Side-chain substitutions in an antibody Fv against an AsnC family regulator

The site on this AsnC family transcriptional regulator from Actinomycetota poses a mixed chemical problem. Its helices and loops place aliphatic side chains and prolines beside glutamates, arginines and glutamines, so a binder has to cover nonpolar surface while leaving each polar group with a partner or access to water. All structures here are modeled, and every effect on binding is a prediction drawn from them, not a measurement.

Target: MSVHSYVLVQCAVGQAAAVAETVRALPGVIKAETVTGPYDVIVEVEAGTIDELGRLIIGQLQQVPGITNNVTCPVVRL

Starting Fv: VH: EVTLKESGPALVKPTQTLTLTCTFSGFSLSTTGVFVGWIRQPPGKALEWLANIYPKDIKLYNPSLKNRLTISKDTSKNQVVLTMTNMDPVDTATYYCARGYKDRIVVWGQGTMVTVSS VL: DIQMTQSPSSLSASVGDRVTITCLASESLGYLLAWYQQKPGKAPKLLIYATDKLQSGVPSRFSGSGSGTDYTLTISSLQPEDFATYYCQQLVILPQTFGGGTKVEIK

Folding the sequences together gives this model.
Amino acid sequence: MSVHSYVLVQCAVGQAAAVAETVRALPGVIKAETVTGPYDVIVEVEAGTIDELGRLIIGQLQQVPGITNNVTCPVVRL
Amino acid sequence: EVTLKESGPALVKPTQTLTLTCTFSGFSLSTTGVFVGWIRQPPGKALEWLANIYPKDIKLYNPSLKNRLTISKDTSKNQVVLTMTNMDPVDTATYYCARGYKDRIVVWGQGTMVTVSS
Amino acid sequence: DIQMTQSPSSLSASVGDRVTITCLASESLGYLLAWYQQKPGKAPKLLIYATDKLQSGVPSRFSGSGSGTDYTLTISSLQPEDFATYYCQQLVILPQTFGGGTKVEIK
């Protein structure tokens, strides 16, 4: 069973495309799209556990140069 | 067929800068999910990840070595270059470049042995 | 850094034996763990990714399992070409660290 999340990413000026491309190559990333609005990239992530998801975000996604802020939105089933 | 080949000096003196070139074929470093990385293996010891480079020139480095490493690419030549400053005998190792895809390192080069000694 | 501890560090086995190699992570991982085979003088070869996914071209006698901190590579019936050193790698946190290896030798 896997855990699924969206991550809303803000980027430094002019970096959204490069960030999106790099993030697509990280483990657990299903897709990443550049968007308009208050965030620059929306990322879809899958991991085996909620702890693994958090470690991927902190340990890899947040290490990508050009990211200035991010918000994690775990998927819930209501 | 995907191939990668490492080239560079076999012998480097302490304090010198090592420059290694990875020449690859059979894939594009613009393909979604693909990256090129460098990994080293000291004789008889475990593998150690050094750096990755991604299509849009974003780079990730092993934090313990990041002040000594520079990775770059030349897409016109299908090459990735690793530079490591201030070499020391403990850096003696076989250096591999490899093509990765997301959650795995898929294809490795044959490796090039670099000996650091005076 | 996540420390990956493999056990045993070496083992002797005969052709046909079932071989089990373990990898212990210093922190919980989930499923992002890979196994590699390395023969002397050669580059590592990917066997298993995502804990239990068999890489294309790898014989089905290789299997992986595990969760949390404990992961296992199993060779169901050891073949002559399987005498090698095996490494695990975690891909969750940078640096993506490798285990110290398990050498499988002829008994």
């Amino acid at each position: 069973m896997s855990v699924h999340s969206y991550v809303l990413v803000q980027c430094a000026v002019g970096q959204a495309a490069a960030v999106a491309e790099t993030v697509r190559a990280l483990p657990g990333v299903i897709k990443a799209e550049t968007v308009t609005g208050p965030y620059d990239v929306i990322v879809e992530v899958e991991a085996g556990t909620i702890d693994e998801l958090g470690r991927l975000i902190i340990g890899q996604l947040q290490q990508v140069p050009g990211i200035t802020n991010n918000v994690t939105c775990p998927v819930v089933r209501l | 067929e995907v191939t990668l080949k490492e080239s560079g000096p076999a012998l480097v003196k302490p304090t010198q800068t090592l420059t290694l070139t990875c020449t690859f074929s059979g894939f594009s470093l613009s393909t979604t999910g693909v990256f090129v990385g460098w990994i080293r293996q000291p004789p008889g010891k475990a593998l150690e990840w050094l750096a990755n480079i991604y299509p849009k020139d974003i780079k990730l480095y092993n934090p313990s070595l990041k002040n000594r490493l520079t990775i770059s690419k030349d897409t016109s030549k299908n090459q990735v270059v690793l530079t490591m400053t201030n070499m020391d005998p403990v850096d003696t190792a076989t250096y591999y470049c490899a093509r990765g895809y997301k959650d795995r390192i898929v294809v490795w080069g044959q490796g090039t042995m670099v000996t650091v000694s005076s | 850094d996540i420390q990956m501890t493999q056990s045993p560090s070496s083992l002797s086995a005969s052709v046909g034996d079932r071989v089990t190699i373990t990898c212990l992570a210093s922190e919980s991982l989930g499923y992002l763990l890979a196994w590699y085979q390395q023969k002397p003088g050669k580059a590592p070869k990917l066997l298993i990714y995502a804990t239990d996914k068999l890489q294309s071209g790898v014989p089905s006698r290789f299997s992986g399992s595990g969760s949390g901190t404990d992961y296992t590579l199993t060779i169901s019936s050891l073949q002559p070409e399987d005498f090698a050193t095996y490494y695990c790698q975690q891909l969750v946190i940078l640096p993506q660290t490798f285990g110290g290896g398990t050498k499988v030798e002829i008994k």

Numbering runs sequentially along each chain, without an antibody numbering scheme. Binder residues are marked heavy or light, and unmarked residues belong to the target. Each mutant is built on and compared with the reference, the best design so far, which is initially the starting Fv.

The first mutant is heavy F35S, in CDR-H1, where the phenylalanine only grazes target A25. Predicted binding is essentially unchanged, and the reference stays. The serine makes no lasting contact with the target, which suggests that the ring contributes little to the interface.

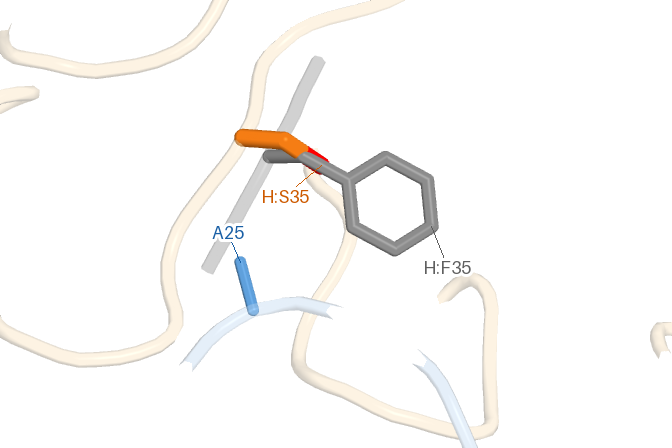
Heavy F35S beside target A25, with the old side chain in gray, the new one in orange and the target in blue. Only one of the repeated predictions is pictured each time, with dashes for its possible hydrogen bonds; the text counts only contacts that most of the models share.

Next comes heavy I58Y/light L94H. In CDR-H2, heavy I58 covers a largely nonpolar patch of A18, V19, T22, V64 and P65, while light L94 in CDR-L3 rests against Q63. The pair is predicted to impair binding and is dropped. The model finds no reliable placement for this mutant. Larger, more polar rings may fit these aliphatic positions poorly, but neither substitution can be blamed alone.

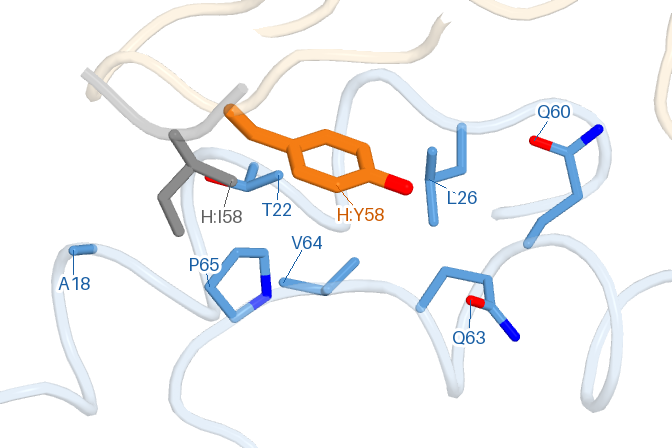
Heavy I58Y among target A18, T22, L26, Q60, Q63, V64 and P65.

Light I93S replaces a CDR-L3 isoleucine that lies against R55 and G59. This mutant is predicted to bind far more tightly and becomes the reference. The serine only brushes G59 and Q60, but contacts shift elsewhere: heavy K56 forms a salt bridge with E21, light S28 packs against E52, and the light G30 backbone hydrogen-bonds to E52. Heavy P55 loses its packing with E21, and light Y31 its hold on E46 and A47. A plausible reading is that the branched isoleucine crowds the helix, and a small residue lets the Fv settle differently.

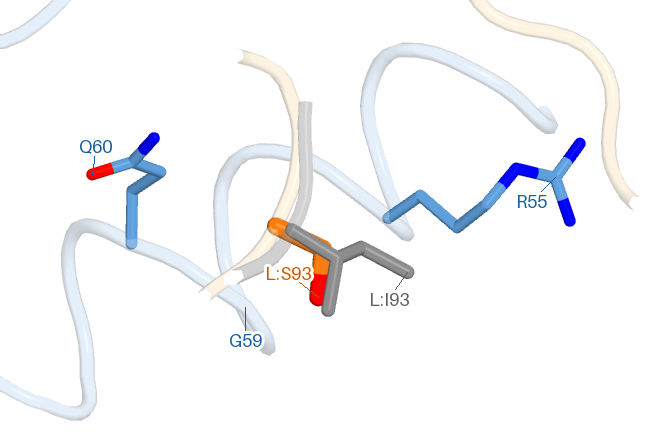
Light I93S with target R55, G59 and Q60.

Heavy G33Y/I58L alters a CDR-H1 glycine that skims A25 and the isoleucine on the patch from A18 to P65. It ranks far lower and is set aside. Heavy Y33 reaches R24, which heavy T32 gives up. Heavy L58 keeps T22, V64 and P65 but trades A18 and V19 for Q63, and heavy Y54 loses T22. Either the added ring or the altered branching could be displacing the heavy chain.

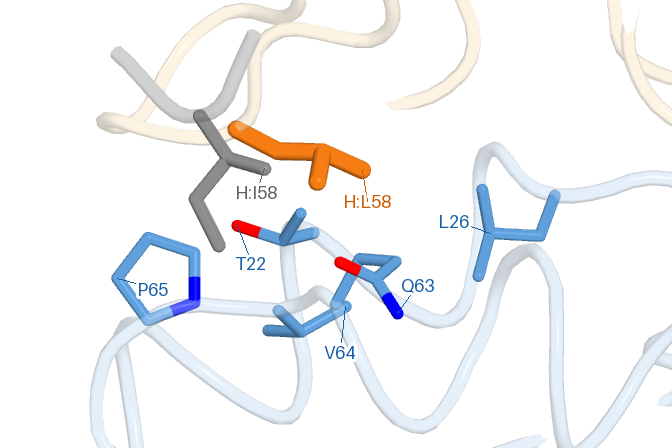
Heavy I58L with target T22, L26, Q63, V64 and P65, the old binder superposed on the new pose.

Light L91I/L94I exchanges both CDR-L3 leucines for their isomer. Light L91 touches P27 and hydrogen-bonds through its backbone to Q60; light L94 makes a backbone-to-backbone hydrogen bond with G59 and lies against Q60 and Q63. The predicted effect is strongly negative, so the leucines stay. The backbone bonds survive, but light I91 loses P27 and light I94 loses its packing with Q60. Branching nearer the backbone probably leaves these side chains the wrong shape to reach the same surface.

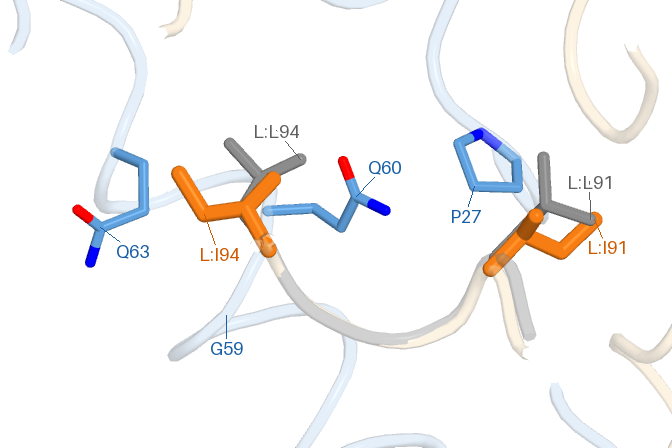
Light L91I/L94I with target P27, G59, Q60 and Q63.

Heavy T32S/light S28D changes the first CDR of each chain. Heavy T32 hydrogen-bonds to E21 and touches R24. Light S28 packs against and hydrogen-bonds to E52, while its backbone bonds to R55. The combination is predicted to destabilize the complex severely and is not kept. Heavy S32 retains only faint contact, light D28 sits close to D51, and the salt bridge from heavy K56 and the backbone bond from light G30 disappear. Repulsion between carboxylates is a likely contributor, though the lost threonine methyl may matter too.

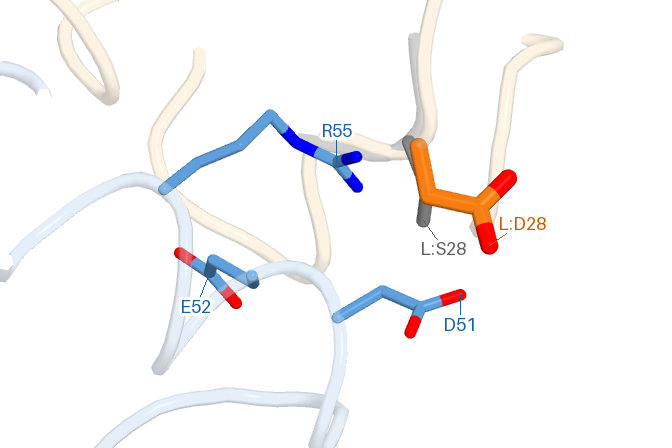
Light S28D with target D51, E52 and R55.

In heavy K56A/light L29V, the original CDR-H2 lysine lies along A18 and E21 and forms a salt bridge with the latter, while the CDR-L1 leucine just reaches E52. The mutant ranks higher, and both substitutions enter the reference. Heavy A56 still contacts A18 and E21, light V29 remains marginal, and light L94 loses its packing with Q60. These contacts do not explain the gain. One possibility is that the salt bridge fails to repay the cost of ordering and desolvating a lysine.

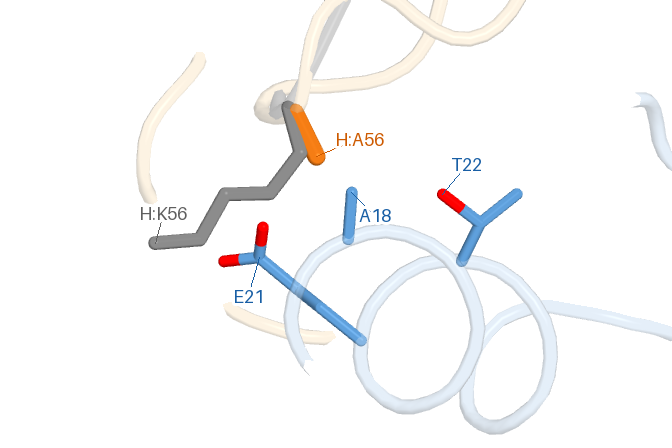
Heavy K56A with target A18, E21 and T22.

Heavy L60V shortens a CDR-H2 leucine in loose contact with L26, Q63, V64 and P65. It is predicted to bind much more weakly, and leucine is retained. The valine only skims Q63 and P65, and Q60 loses its hydrogen bonds to light Q96 and the light V92 backbone. Despite its slight direct contact, the leucine seems to support the arrangement of the light chain around Q60.

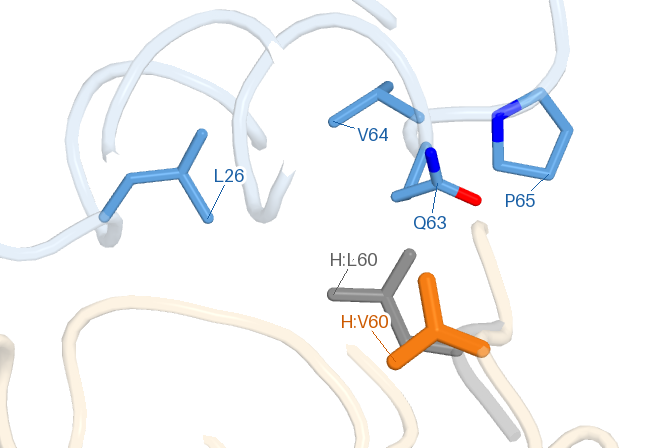
Heavy L60V with target L26, Q63, V64 and P65.

Heavy Y54L/light S93H replaces the CDR-H2 tyrosine lying over T22 and A25, along with the serine that brushes R55, G59 and Q60. The predicted effect is large and negative, leaving the reference as it is. No dependable pose emerges. Loss of the flat aromatic surface, renewed bulk at light 93, or both could be responsible.

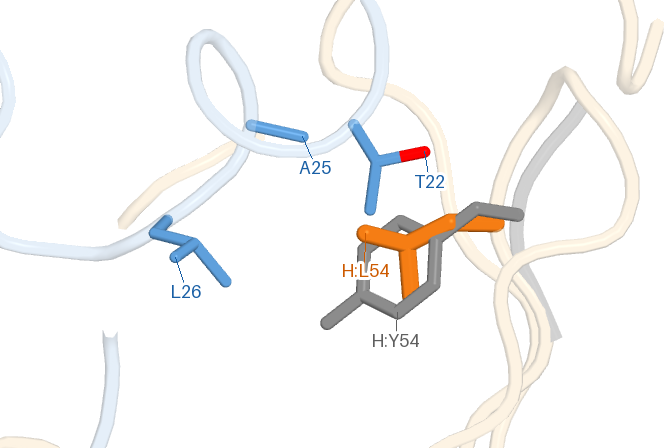
Heavy Y54L with target T22, A25 and L26, the mutant superposed on the earlier design's pose.

Light Y31N/Q96W changes a CDR-L1 tyrosine at the fringe of G28, E46 and A47 and a CDR-L3 glutamine that hydrogen-bonds to Q60. The pair is predicted to improve binding and is carried forward. Light N31 has no persistent target contact. Light W96 preserves a hydrogen bond to Q60 and adds packing against P27 and Q60; heavy L60 now meets V64 and light L94 regains Q60, although heavy T32 loses R24. The indole, offering both a donor and a broad nonpolar face, is an attractive explanation, but its effect is not separated from that of light Y31N.

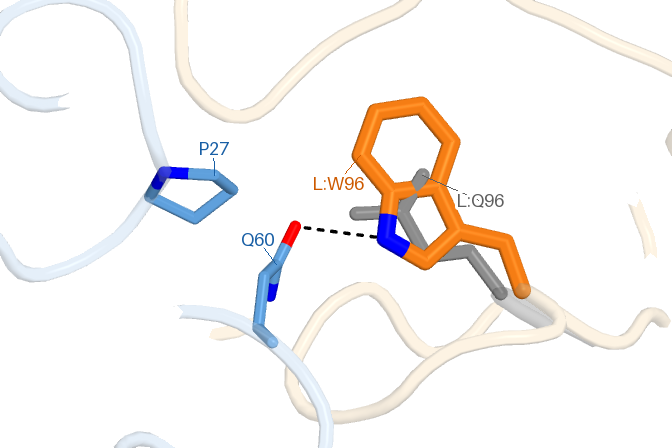
Light Q96W with target P27 and Q60.

Heavy G33S puts a small side chain on the glycine that skims A25. It ranks about level with the reference, which keeps glycine. The serine is just as peripheral, although heavy T32 now packs against E21 and heavy K102 hydrogen-bonds to the backbone of target V29. There appears to be room for a small residue here, with no evident benefit.

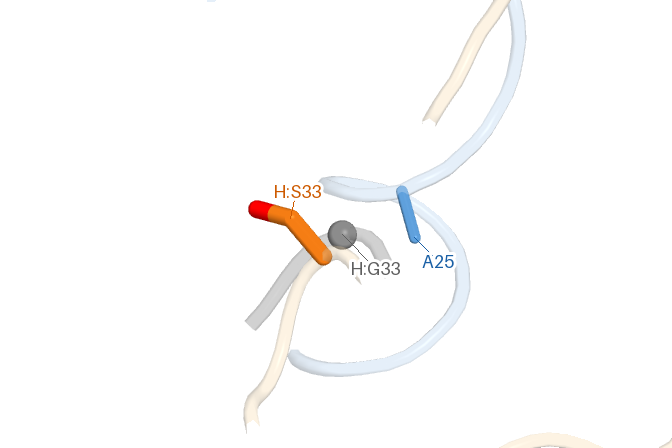
Heavy G33S beside target A25.

Heavy P55K/light S28K places lysines near target glutamates. The CDR-H2 proline hardly meets E21, whereas the serine hydrogen-bonds to E52 and, by its backbone, to R55. This mutant is predicted to bind more weakly and is dropped. Heavy K55 does form a salt bridge with E21, but light K28 merely lies against E52, without the serine's hydrogen bonds. Their loss, or that of the proline's restraint on the loop, may outweigh the new charge pair.

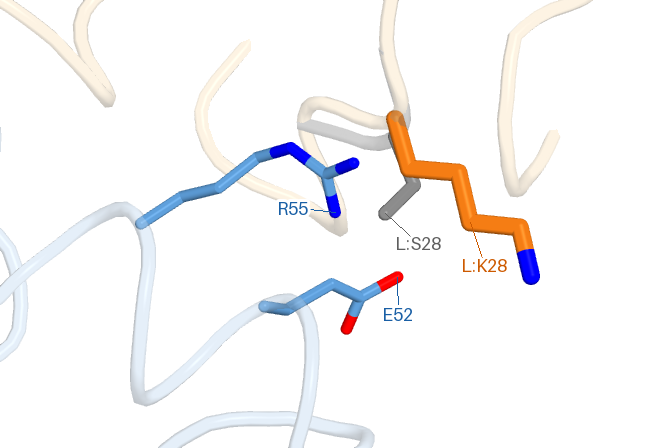
Light S28K with target E52 and R55.

Heavy I58Y/L60Y makes aromatics of the isoleucine covering A18, V19, T22, V64 and P65 and the leucine touching V64. It is predicted to impair binding greatly, and neither tyrosine is kept. Both hydrogen-bond to the Q60 backbone, but heavy Y58 leaves A18 and V19, the heavy A56 backbone loses its bond to E21, and heavy D103 comes off P27. The rings seem to be accommodated only by shifting the interface, at a price the new hydrogen bonds do not cover.

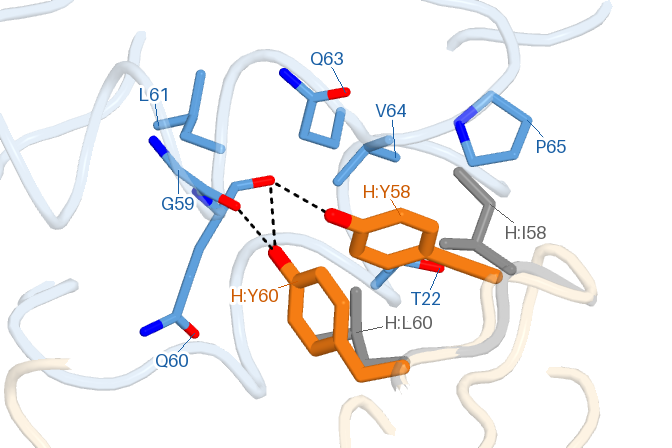
Heavy I58Y/L60Y with target T22, Q60, Q63, V64 and P65, the old binder superposed on the new pose.

Light S28Q lengthens the serine engaged with E52 and R55 while keeping it neutral and polar. The mutant ranks lower, so serine stays. The glutamine makes only glancing contact with T49, D51, E52 and R55, and the hydrogen bonds are gone. Polarity alone is apparently insufficient: a short hydroxyl side chain probably lets the loop approach closely, consistent with the aspartate and lysine mutants.

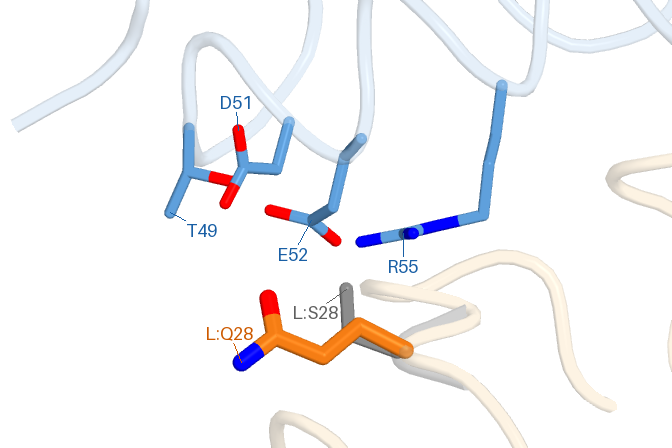
Light S28Q with target T49, D51, E52 and R55.

Heavy P55L/light L94Y replaces the proline at the edge of E21 and the leucine that bonds to the G59 backbone and rests on Q60 and Q63. Together they are predicted to destabilize the complex markedly and are discarded. Heavy L55 packs against E21 and light Y94 keeps the leucine's partners, yet light W96 loses Q60 and heavy L60 loses V64. The tyrosine may be crowding its neighbors, though an effect of removing the proline cannot be excluded.

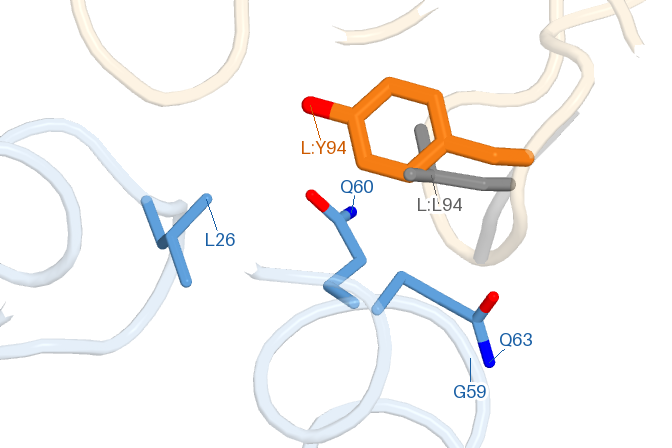
Light L94Y with target L26, G59, Q60 and Q63.

Heavy L60D/light L32Y alters the leucine on V64 and a CDR-L1 leucine on P27. It ranks far below the reference, which stands. The modeled placement is too uncertain for contacts to be read. A carboxylate beside nonpolar surface would be costly to desolvate, and the tyrosine may be too large for its place.

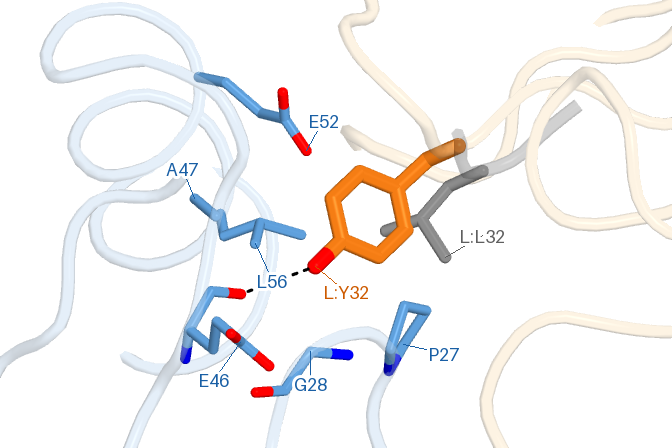
Light L32Y with target P27, G28, E46, A47, E52 and L56.

Light G30Y/L94N substitutes the CDR-L1 glycine whose backbone bonds to E52 and the leucine alongside G59, Q60 and Q63. Much weaker binding is predicted, and the mutant is set aside. It has no well-defined pose. Tyrosine may obstruct the close approach that glycine allows, while asparagine offers less nonpolar surface than leucine.

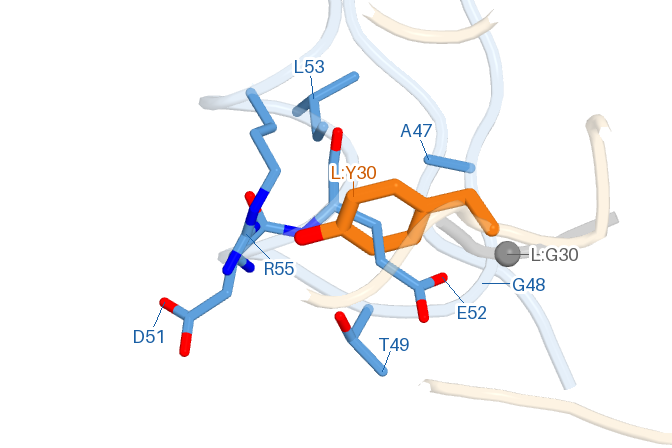
Light G30Y with target A47, G48, T49, D51, E52, L53 and R55, the mutant superposed on the earlier design's pose.

Heavy Y54V/light S93Q changes the tyrosine over T22 and A25 and the serine near R55, G59 and Q60. The predicted effect is strongly negative, and the reference is unchanged. Without a trustworthy pose the cause is open, but the result resembles heavy Y54L/light S93H, which also removes the ring while enlarging light 93.

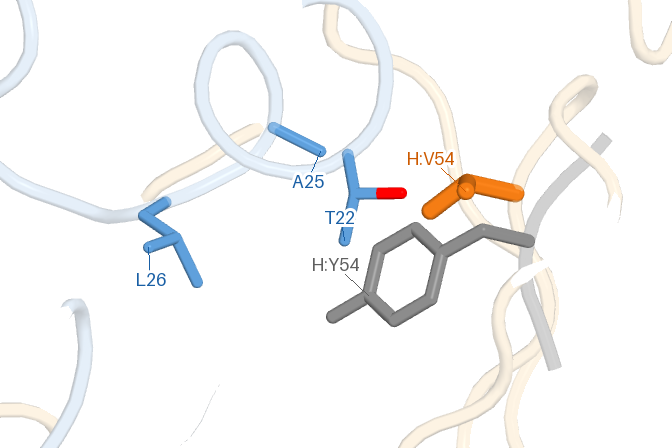
Heavy Y54V with target T22, A25 and L26.

The best design of the series carries heavy K56A and light L29V/Y31N/I93S/Q96W. It ranks far higher than the starting Fv, and its interface is modeled with confidence.

Final Fv: VH: EVTLKESGPALVKPTQTLTLTCTFSGFSLSTTGVFVGWIRQPPGKALEWLANIYPADIKLYNPSLKNRLTISKDTSKNQVVLTMTNMDPVDTATYYCARGYKDRIVVWGQGTMVTVSS VL: DIQMTQSPSSLSASVGDRVTITCLASESVGNLLAWYQQKPGKAPKLLIYATDKLQSGVPSRFSGSGSGTDYTLTISSLQPEDFATYYCQQLVSLPWTFGGGTKVEIK

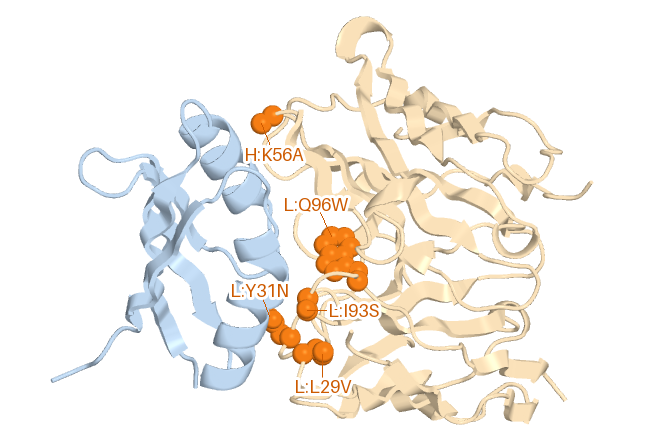
The whole final complex, with the target in pale blue, the binder in pale orange and side chains that differ from the start as orange spheres.

On the heavy chain, the predictions favor closely fitted nonpolar side chains: heavy I58 on A18, V19, T22, V64 and P65, the ring of heavy Y54 over T22 and A25, and heavy L60 beside V64. The leucine has the most direct support, since valine alone is predicted to be very costly; the other two positions are varied only in pairs. Alanine suffices at heavy 56, and salt bridges to E21 bring no evident advantage. Heavy 33 and 35 each tolerate serine.

On the light chain, they favor small residues close to the target helix: serine at light 93, serine at light 28 for hydrogen bonding with E52 and R55, and probably glycine at light 30. Target Q60 is held by the backbones of light L91 and light V92 and flanked by leucine at light 94 and tryptophan at light 96, which joins light L32 against P27. The predictions argue against longer side chains at light 28 or 93 and, less certainly because the substitutions come paired, against a negative charge near D51 and E52 or aromatic, polar or differently branched replacements at heavy 58, heavy 60 and light 94.